# Side-chain preferences of a minibinder against a DUF1905 protein

A surface that mixes greasy and charged groups poses a double problem: a binder must cover the nonpolar side chains without stranding the neighbouring charges away from water. The site studied here, on a DUF1905 domain-containing protein from unclassified Candidatus Cloacimonadota, is of this kind. It spans a loop containing proline and tyrosine, strands bearing aromatic and aliphatic residues, and a helix with several carboxylates.

Target sequence: MKKEKDYSSFPNRISLDVDLLHAPEYPGSAFMVFDFDPEKIFGTKARVPVVITIDGIKFKRYIARYAGELMMVFNAELREKTGYKAGDRVHMLIERDFEPRVVELPEDVETALNEAGVMEVWKSWSYSHQNEDMAWINEAKKPETRAKRIAKLVEVLSTKGK

Starting minibinder, 86 residues: MSEYRLSEKSRRKMVEILEEALEILRDPNNPKYNLSEENRRKDIKIVERLLKLVRNGEGLHSVFPDLGDGEPEDEVVLFLRYLRKQ

Predicted structure:
Amino acid sequence: MKKEKDYSSFPNRISLDVDLLHAPEYPGSAFMVFDFDPEKIFGTKARVPVVITIDGIKFKRYIARYAGELMMVFNAELREKTGYKAGDRVHMLIERDFEPRVVELPEDVETALNEAGVMEVWKSWSYSHQNEDMAWINEAKKPETRAKRIAKLVEVLSTKGK
Amino acid sequence: MSEYRLSEKSRRKMVEILEEALEILRDPNNPKYNLSEENRRKDIKIVERLLKLVRNGEGLHSVFPDLGDGEPEDEVVLFLRYLRKQ
């Protein structure tokens, strides 16, 4: 059995038109439901990192099946930058993103994670989780607050690294 | 439970989204909510619990590790839709 799946045999892209639906759970937001087969296009039924292109503007997103629906939220960034909203019909290109989603680590954080031996645990966390922790650390205005937040991150990673 | 901390920007955005959802849910005559009364009450309790977590600086991925790989709005919308289908 091959160690990893070879995605090179799939199209890894699809161009389509989709209706932006109202999100009844949060009015003002929108979402899209897709009717293509993600296994045929992207070679997987799992969550797919994608780059979508709308009116020449690119956005990094995920497509996944939630409660039986293959879908994506058309969130505020998409609405603000494209001008589309719920009720509109949008043409887009969806391409599989093979580029690793990587959160940039400032030197002080990178040093702390390496010195504590928790870098591999950190790399196993999702991009979203990593990104939010880094935003939290970088938001600190005082150096002592930043240092405490870095130490807290290390503590959390050390507990989960066991 | 490990302590996860949101940035102030993310926390404020999630609180805004959840508070608006709660306003809609708490008004039984709100035309923006058209599901059963049972589902409305269930959603209220879920949103109240999420607000408590987010106000304390916790992200939604601490509740849904598999769903939490998006922007705050995406996570909230997807989470509420997921729970409705349970």

Each round alters the parent, meaning the best binder so far. All structures and outcomes come from computer prediction, with nothing measured at the bench.

## Helix 3 and the loop leading into it

Round 1 makes the change D69S, and predicted binding is reduced. In the parent, binder Asp69 lies in a loop and rests against target Tyr62. Serine is shorter and uncharged, so it may fill this polar spot less well. The variant has no reliable modelled pose in which to check that idea.

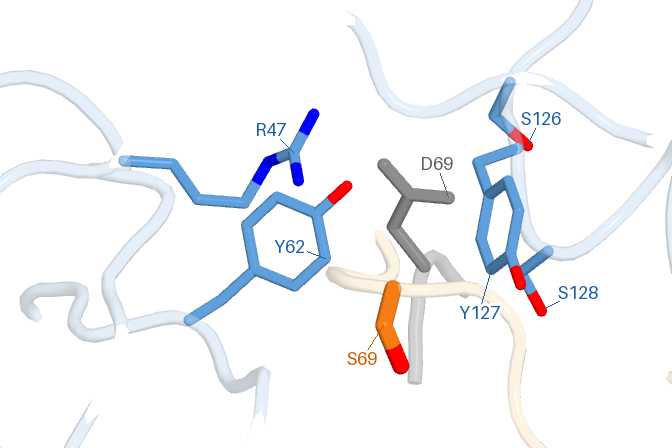
D69S near target Arg47, Tyr62 and Ser128, with the old side chain gray, the new one orange and target residues blue. Only one of the repeated predictions is pictured each time, with dashes for its possible hydrogen bonds; some don't hold up in repeat predictions, and the text doesn't count them.

In round 2, Y4R+E73I also ranks lower. Binder Tyr4 originally leans on target His129. Binder Glu73, in helix 3, does much more: it contacts target Tyr26 and Asn75, hydrogen-bonds to Ser29 and the Ala76 backbone, and forms a salt bridge with Arg79. Isoleucine can make none of those polar bonds, a plausible cause of the loss, although the new pose is uncertain and Y4R may contribute.

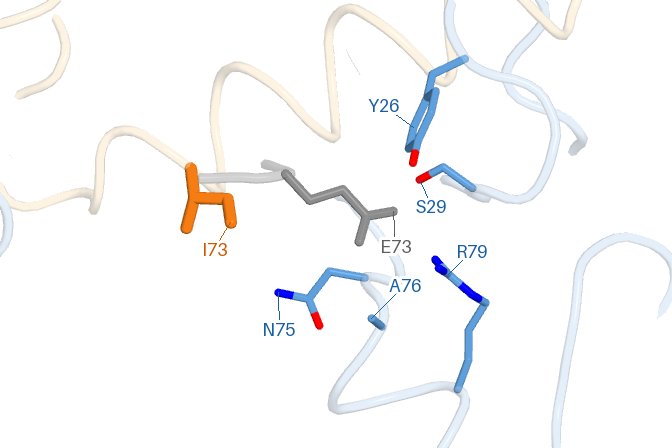
E73I among target Tyr26, Ser29, Asn75, Ala76 and Arg79.

Round 3 introduces L78M and gives a large predicted gain. Binder Leu78, in helix 3, sits on target Tyr66, Met71 and Val73; methionine keeps Tyr66 and Val73 but leaves Met71. Further away, binder Ala21 now meets target Tyr26, and binder Tyr33 and Leu35 reach target Pro24. The benefit may therefore come from a flexible, unbranched side chain letting the whole binder settle differently. This variant becomes the parent.

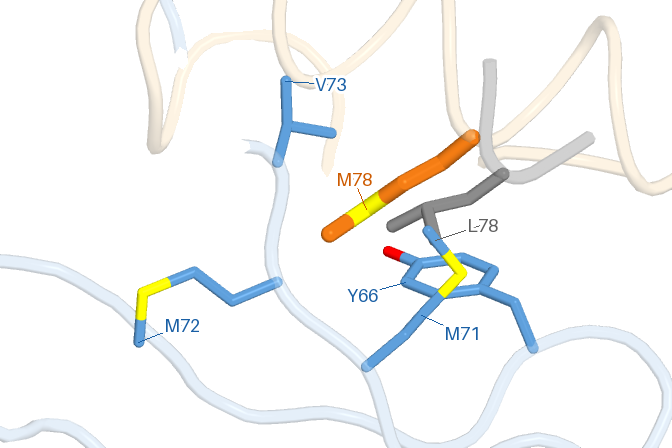
L78M beside target Tyr66, Met71 and Val73.

## Helix 1 and the flanking loops

The round 4 pair, I24M+F64Y, is expected to hurt considerably. In binder helix 1, Met24 touches target Pro27 just as isoleucine does. Binder loop residue 64 lies against target Tyr66 as phenylalanine but has no persistent contact as tyrosine, while binder Asp69 picks up a hydrogen bond to target Ser126. The added hydroxyl may disturb the aromatic packing, but the two changes cannot be separated.

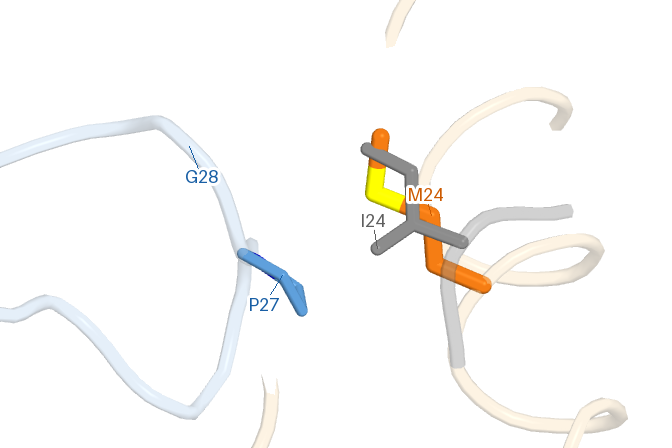
I24M next to target Pro27 and Gly28.

With G68R in round 5, predicted binding is sharply reduced. The parent's Gly68 only grazes target Ser128. Arginine brings bulk and positive charge to this loop and narrows its backbone freedom. No dependable pose emerges, so the contacts leave the loss unexplained.

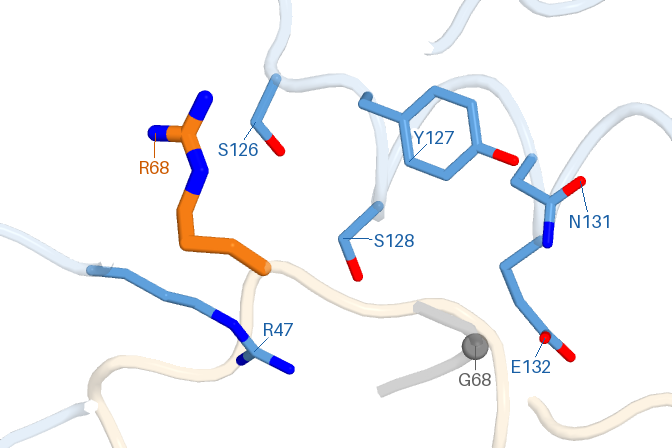
G68R near target Arg47, Ser126, Ser128 and Glu132.

Round 6 combines A21E+D43N, for a large predicted loss. Binder Ala21 offers a methyl group to target Tyr26, and binder Asp43, in helix 2, lies against target Pro24 and Glu25. Asparagine should ease the repulsion from Glu25, but glutamate at 21 adds a bigger, negative side chain to the same neighbourhood. Crowding there is a reasonable guess, with no trustworthy pose to confirm it.

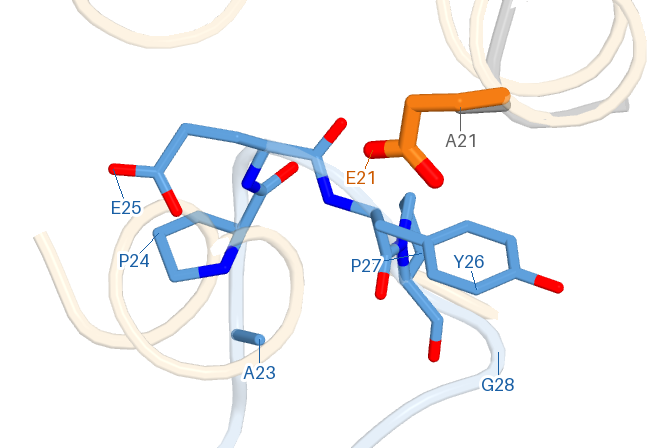
A21E facing target Pro24, Glu25, Tyr26 and Pro27.

L25P, in round 7, is predicted to be very harmful. Binder Leu25 covers target Pro27 from helix 1, and the variant cannot be placed on the target with confidence. Proline lacks both leucine's reach and the amide hydrogen used in helical bonding, so it probably weakens the contact and the helix together.

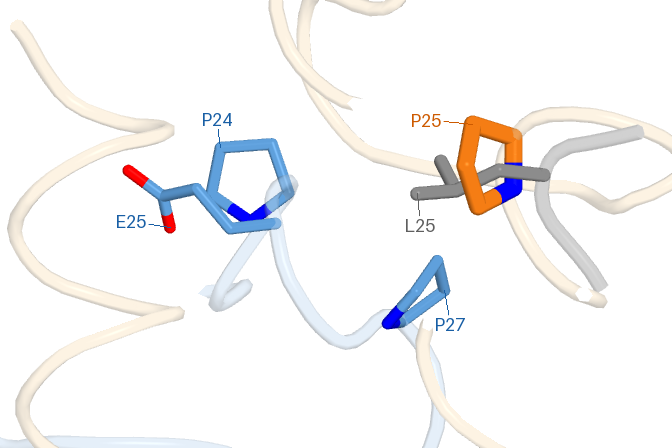
L25P beside target Pro24, Glu25 and Pro27.

Round 8 tests L6V+L80I, which ranks far lower. The parent's Leu6, in the N-terminal loop, lies along target Glu132, and its Leu80, in helix 3, along target Glu25. Both replacements remain hydrophobic but branch closer to the backbone, and valine is also shorter. The pose becomes uncertain, suggesting that shape matters at one or both sites.

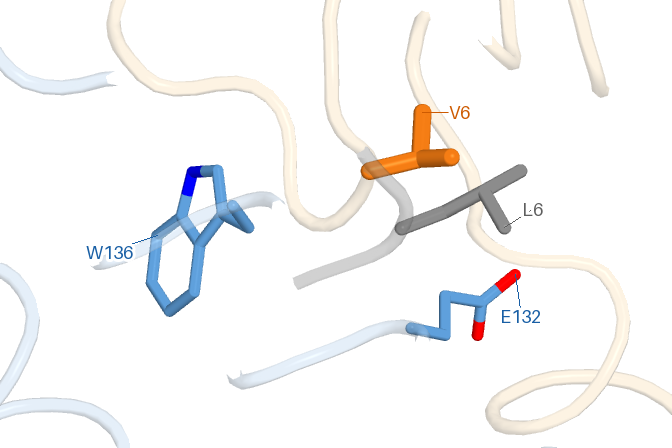
L6V near target Glu132 and Trp136.

## Around target Glu132 and Tyr26

In round 9, G68R+E75R improves predicted binding. Binder Arg68 now rests on target Ser126. Binder Glu75, in helix 3, has no lasting contact in the parent and sits unfavourably near target Glu132 in the starting design; Arg75 instead forms a salt bridge with that residue. Binder Ser7 also gains a hydrogen bond to it.

Since G68R alone ranks far below the same parent, E75R makes the difference, probably by supplying a complementary charge. Whether Arg68 helps in its company or is merely tolerated remains open. Both changes are carried forward.

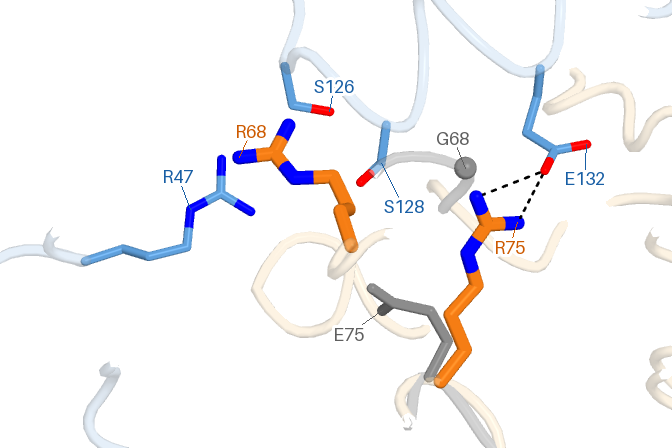
G68R+E75R with target Arg47, Ser126, Ser128 and Glu132.

Round 10 brings I17Y+E73N and a steep predicted loss. Binder Ile17, in helix 1, and Glu73 both touch target Tyr26 in the parent, whereas the variant has no credible pose. Tyrosine may be too bulky at 17. Asparagine at 73 can still form hydrogen bonds, but it is shorter than glutamate and cannot make the salt bridge to target Arg79.

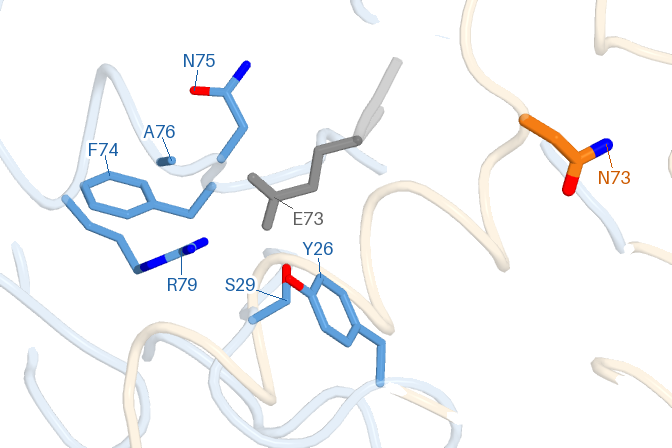
E73N among target Tyr26, Ser29, Asn75, Ala76 and Arg79.

The single change of round 11, A21H, is expected to hurt. Histidine trades alanine's contact with target Tyr26 for packing on target Glu25 and a hydrogen bond to its backbone. Binder Val77 gains contact with Tyr26, but binder Glu20 loses its hydrogen bond to it. The design ranks lower even though binder Asp43 no longer crowds the like charge of Glu25. Together with round 6, this suggests that position 21 suits a small side chain.

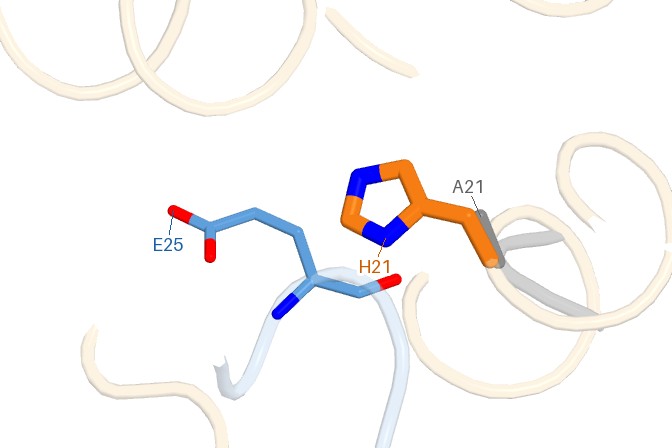
A21H against target Glu25.

Round 12 pairs I17K+E73N, and predicted binding falls a long way. Lysine puts a charge where binder Ile17 gives target Tyr26 a nonpolar partner, and Asn73 again removes the carboxylate facing target Arg79. The pose is once more unresolved. All three variants lacking Glu73 rank lower, which implicates that residue, although each carries a second change.

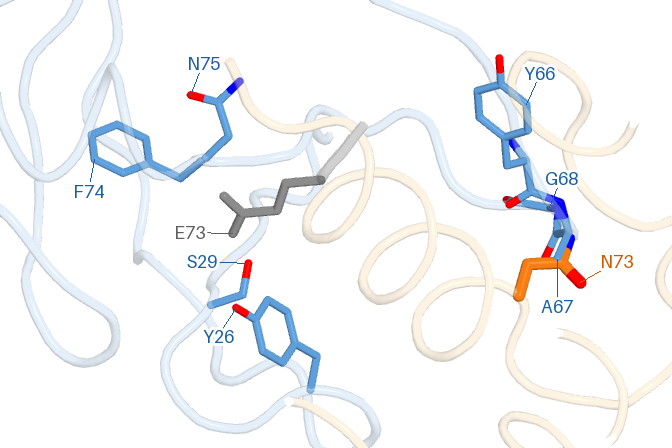
E73N with target Tyr26, Ser29, Tyr66 and Asn75.

N39E, in round 13, leaves predicted binding essentially unchanged. Neither asparagine nor glutamate at this helix 2 position holds a contact with the target, so the added charge presumably has little to act on. The parent is retained.

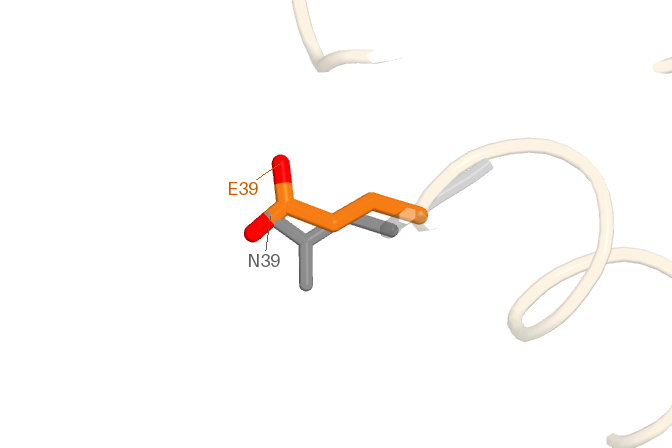
N39E, with no target residue near enough to be drawn.

## The strand face and the binder's periphery

For Y4F+R81L in round 14, the result is a large predicted loss. Binder residue 4 has no regular contact in either form. Binder Arg81, in helix 3, lies across target Phe31 and Met71 and forms a salt bridge with target Glu69. Leucine keeps Phe31 and finds target Ala23, but gives up Met71 and the bridge. Hydrogen bonds from binder Ser7, Glu20 and Glu73 also disappear, despite new packing by binder Leu25 and Val77. Leucine's shorter reach is the likelier cause, though it is not tested alone.

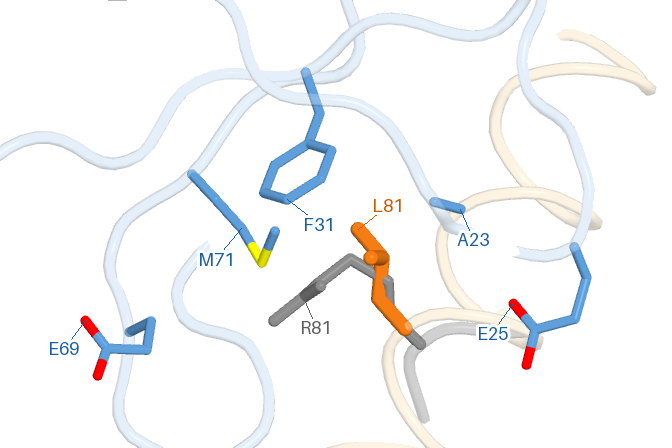
R81L among target Ala23, Phe31, Glu69 and Met71.

Round 15, K9V+L67M, is predicted to be harmless, with no clear gain. Binder Val9, in helix 1, loses the backbone hydrogen bond that Lys9 makes to target Glu139, while binder Met67 takes over leucine's contact with target Tyr66. Binder Gly70 and Met78 lose contacts with target Ser128 and Val73, respectively. These losses appear tolerable or are offset, and the parent stays.

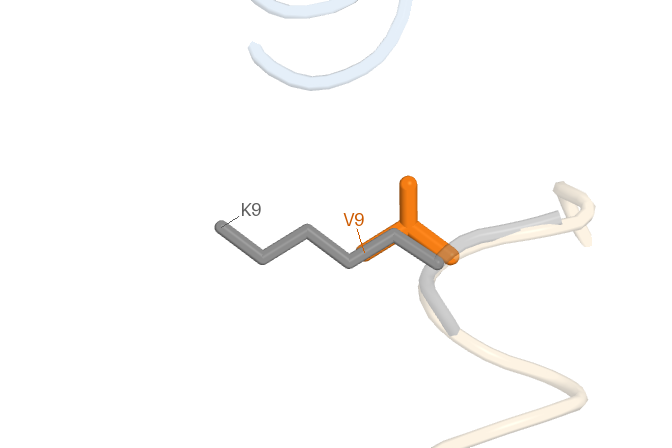
K9V, with no target residue within drawing distance.

Round 16 makes L67Y+R81Y, which ranks higher. Binder Tyr67 gives up leucine's contact with target Tyr66. Binder Tyr81 loses the salt bridge but spreads over target Phe31, Ala67, Glu69 and Met71. Elsewhere, binder Glu3 pairs with target Lys152, binder Ser7 meets target Trp136 and binder Leu25 meets target Glu25, while binder Glu20 and Glu73 lose hydrogen bonds to target Tyr26 and Ser29.

Set beside round 14, this suggests that broad coverage matters more than charge at position 81, although L67Y may share the credit. Both changes are kept.

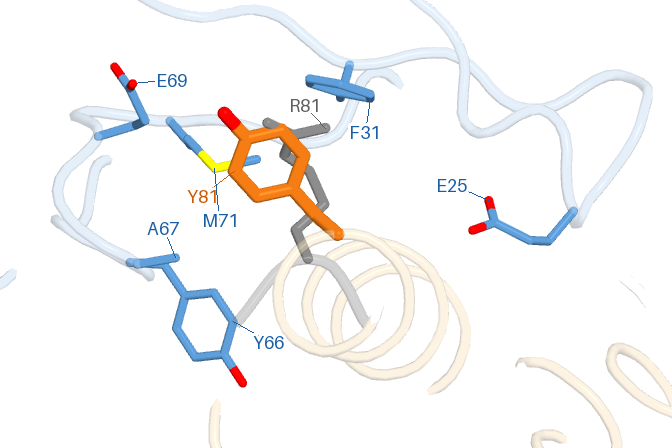
R81Y over target Phe31, Ala67, Glu69 and Met71.

## The resulting interface

The round 16 variant is the best overall. It carries L67Y+G68R+E75R+L78M+R81Y, ranks far higher than the start and has a confidently predicted interface.

Final sequence: MSEYRLSEKSRRKMVEILEEALEILRDPNNPKYNLSEENRRKDIKIVERLLKLVRNGEGLHSVFPDYRDGEPEDRVVMFLYYLRKQ

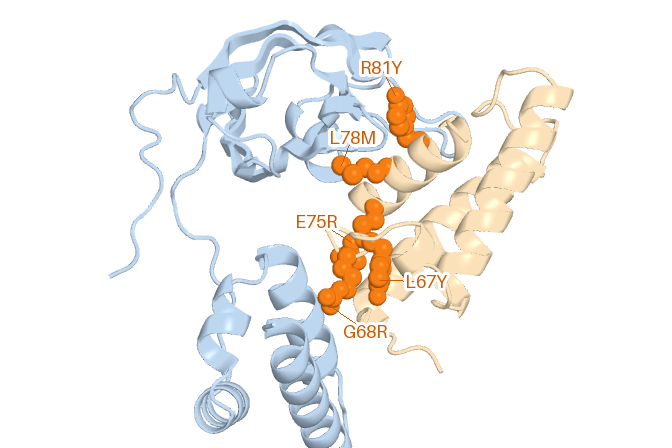
The whole final complex, with the target pale blue, the binder pale orange and side chains that differ from the start as orange spheres.

## What the target asks of a binder

The predictions favour an interface carried by binder helix 3. Its nonpolar side chains cover the target's strands, with methionine preferred to leucine at 78, against Tyr66 and Val73, and a long or broad residue such as tyrosine at 81, over Phe31 and Met71. Around these, charges are matched: binder Glu73 with target Arg79, and binder Arg75 with target Glu132. In the final model, binder Asp69, Asp74 and Arg68 also pair with target Arg47, Arg61 and Asp133, respectively.

Along the target loop from Pro24 to Pro27, the predictions favour keeping Ile17, a small Ala21 and a helix-compatible Leu25 in binder helix 1. Binder positions 9, 39 and 67 appear more permissive.

The changes they disfavour are proline at 25, larger polar residues at 21, removal of the carboxylates at 69 and 73, and arginine at 68 without arginine at 75. Even conservative swaps among binder Leu6, Ile24, Phe64 and Leu80 deserve caution, although the evidence for these, as for positions 17, 73 and 81, comes only from paired changes.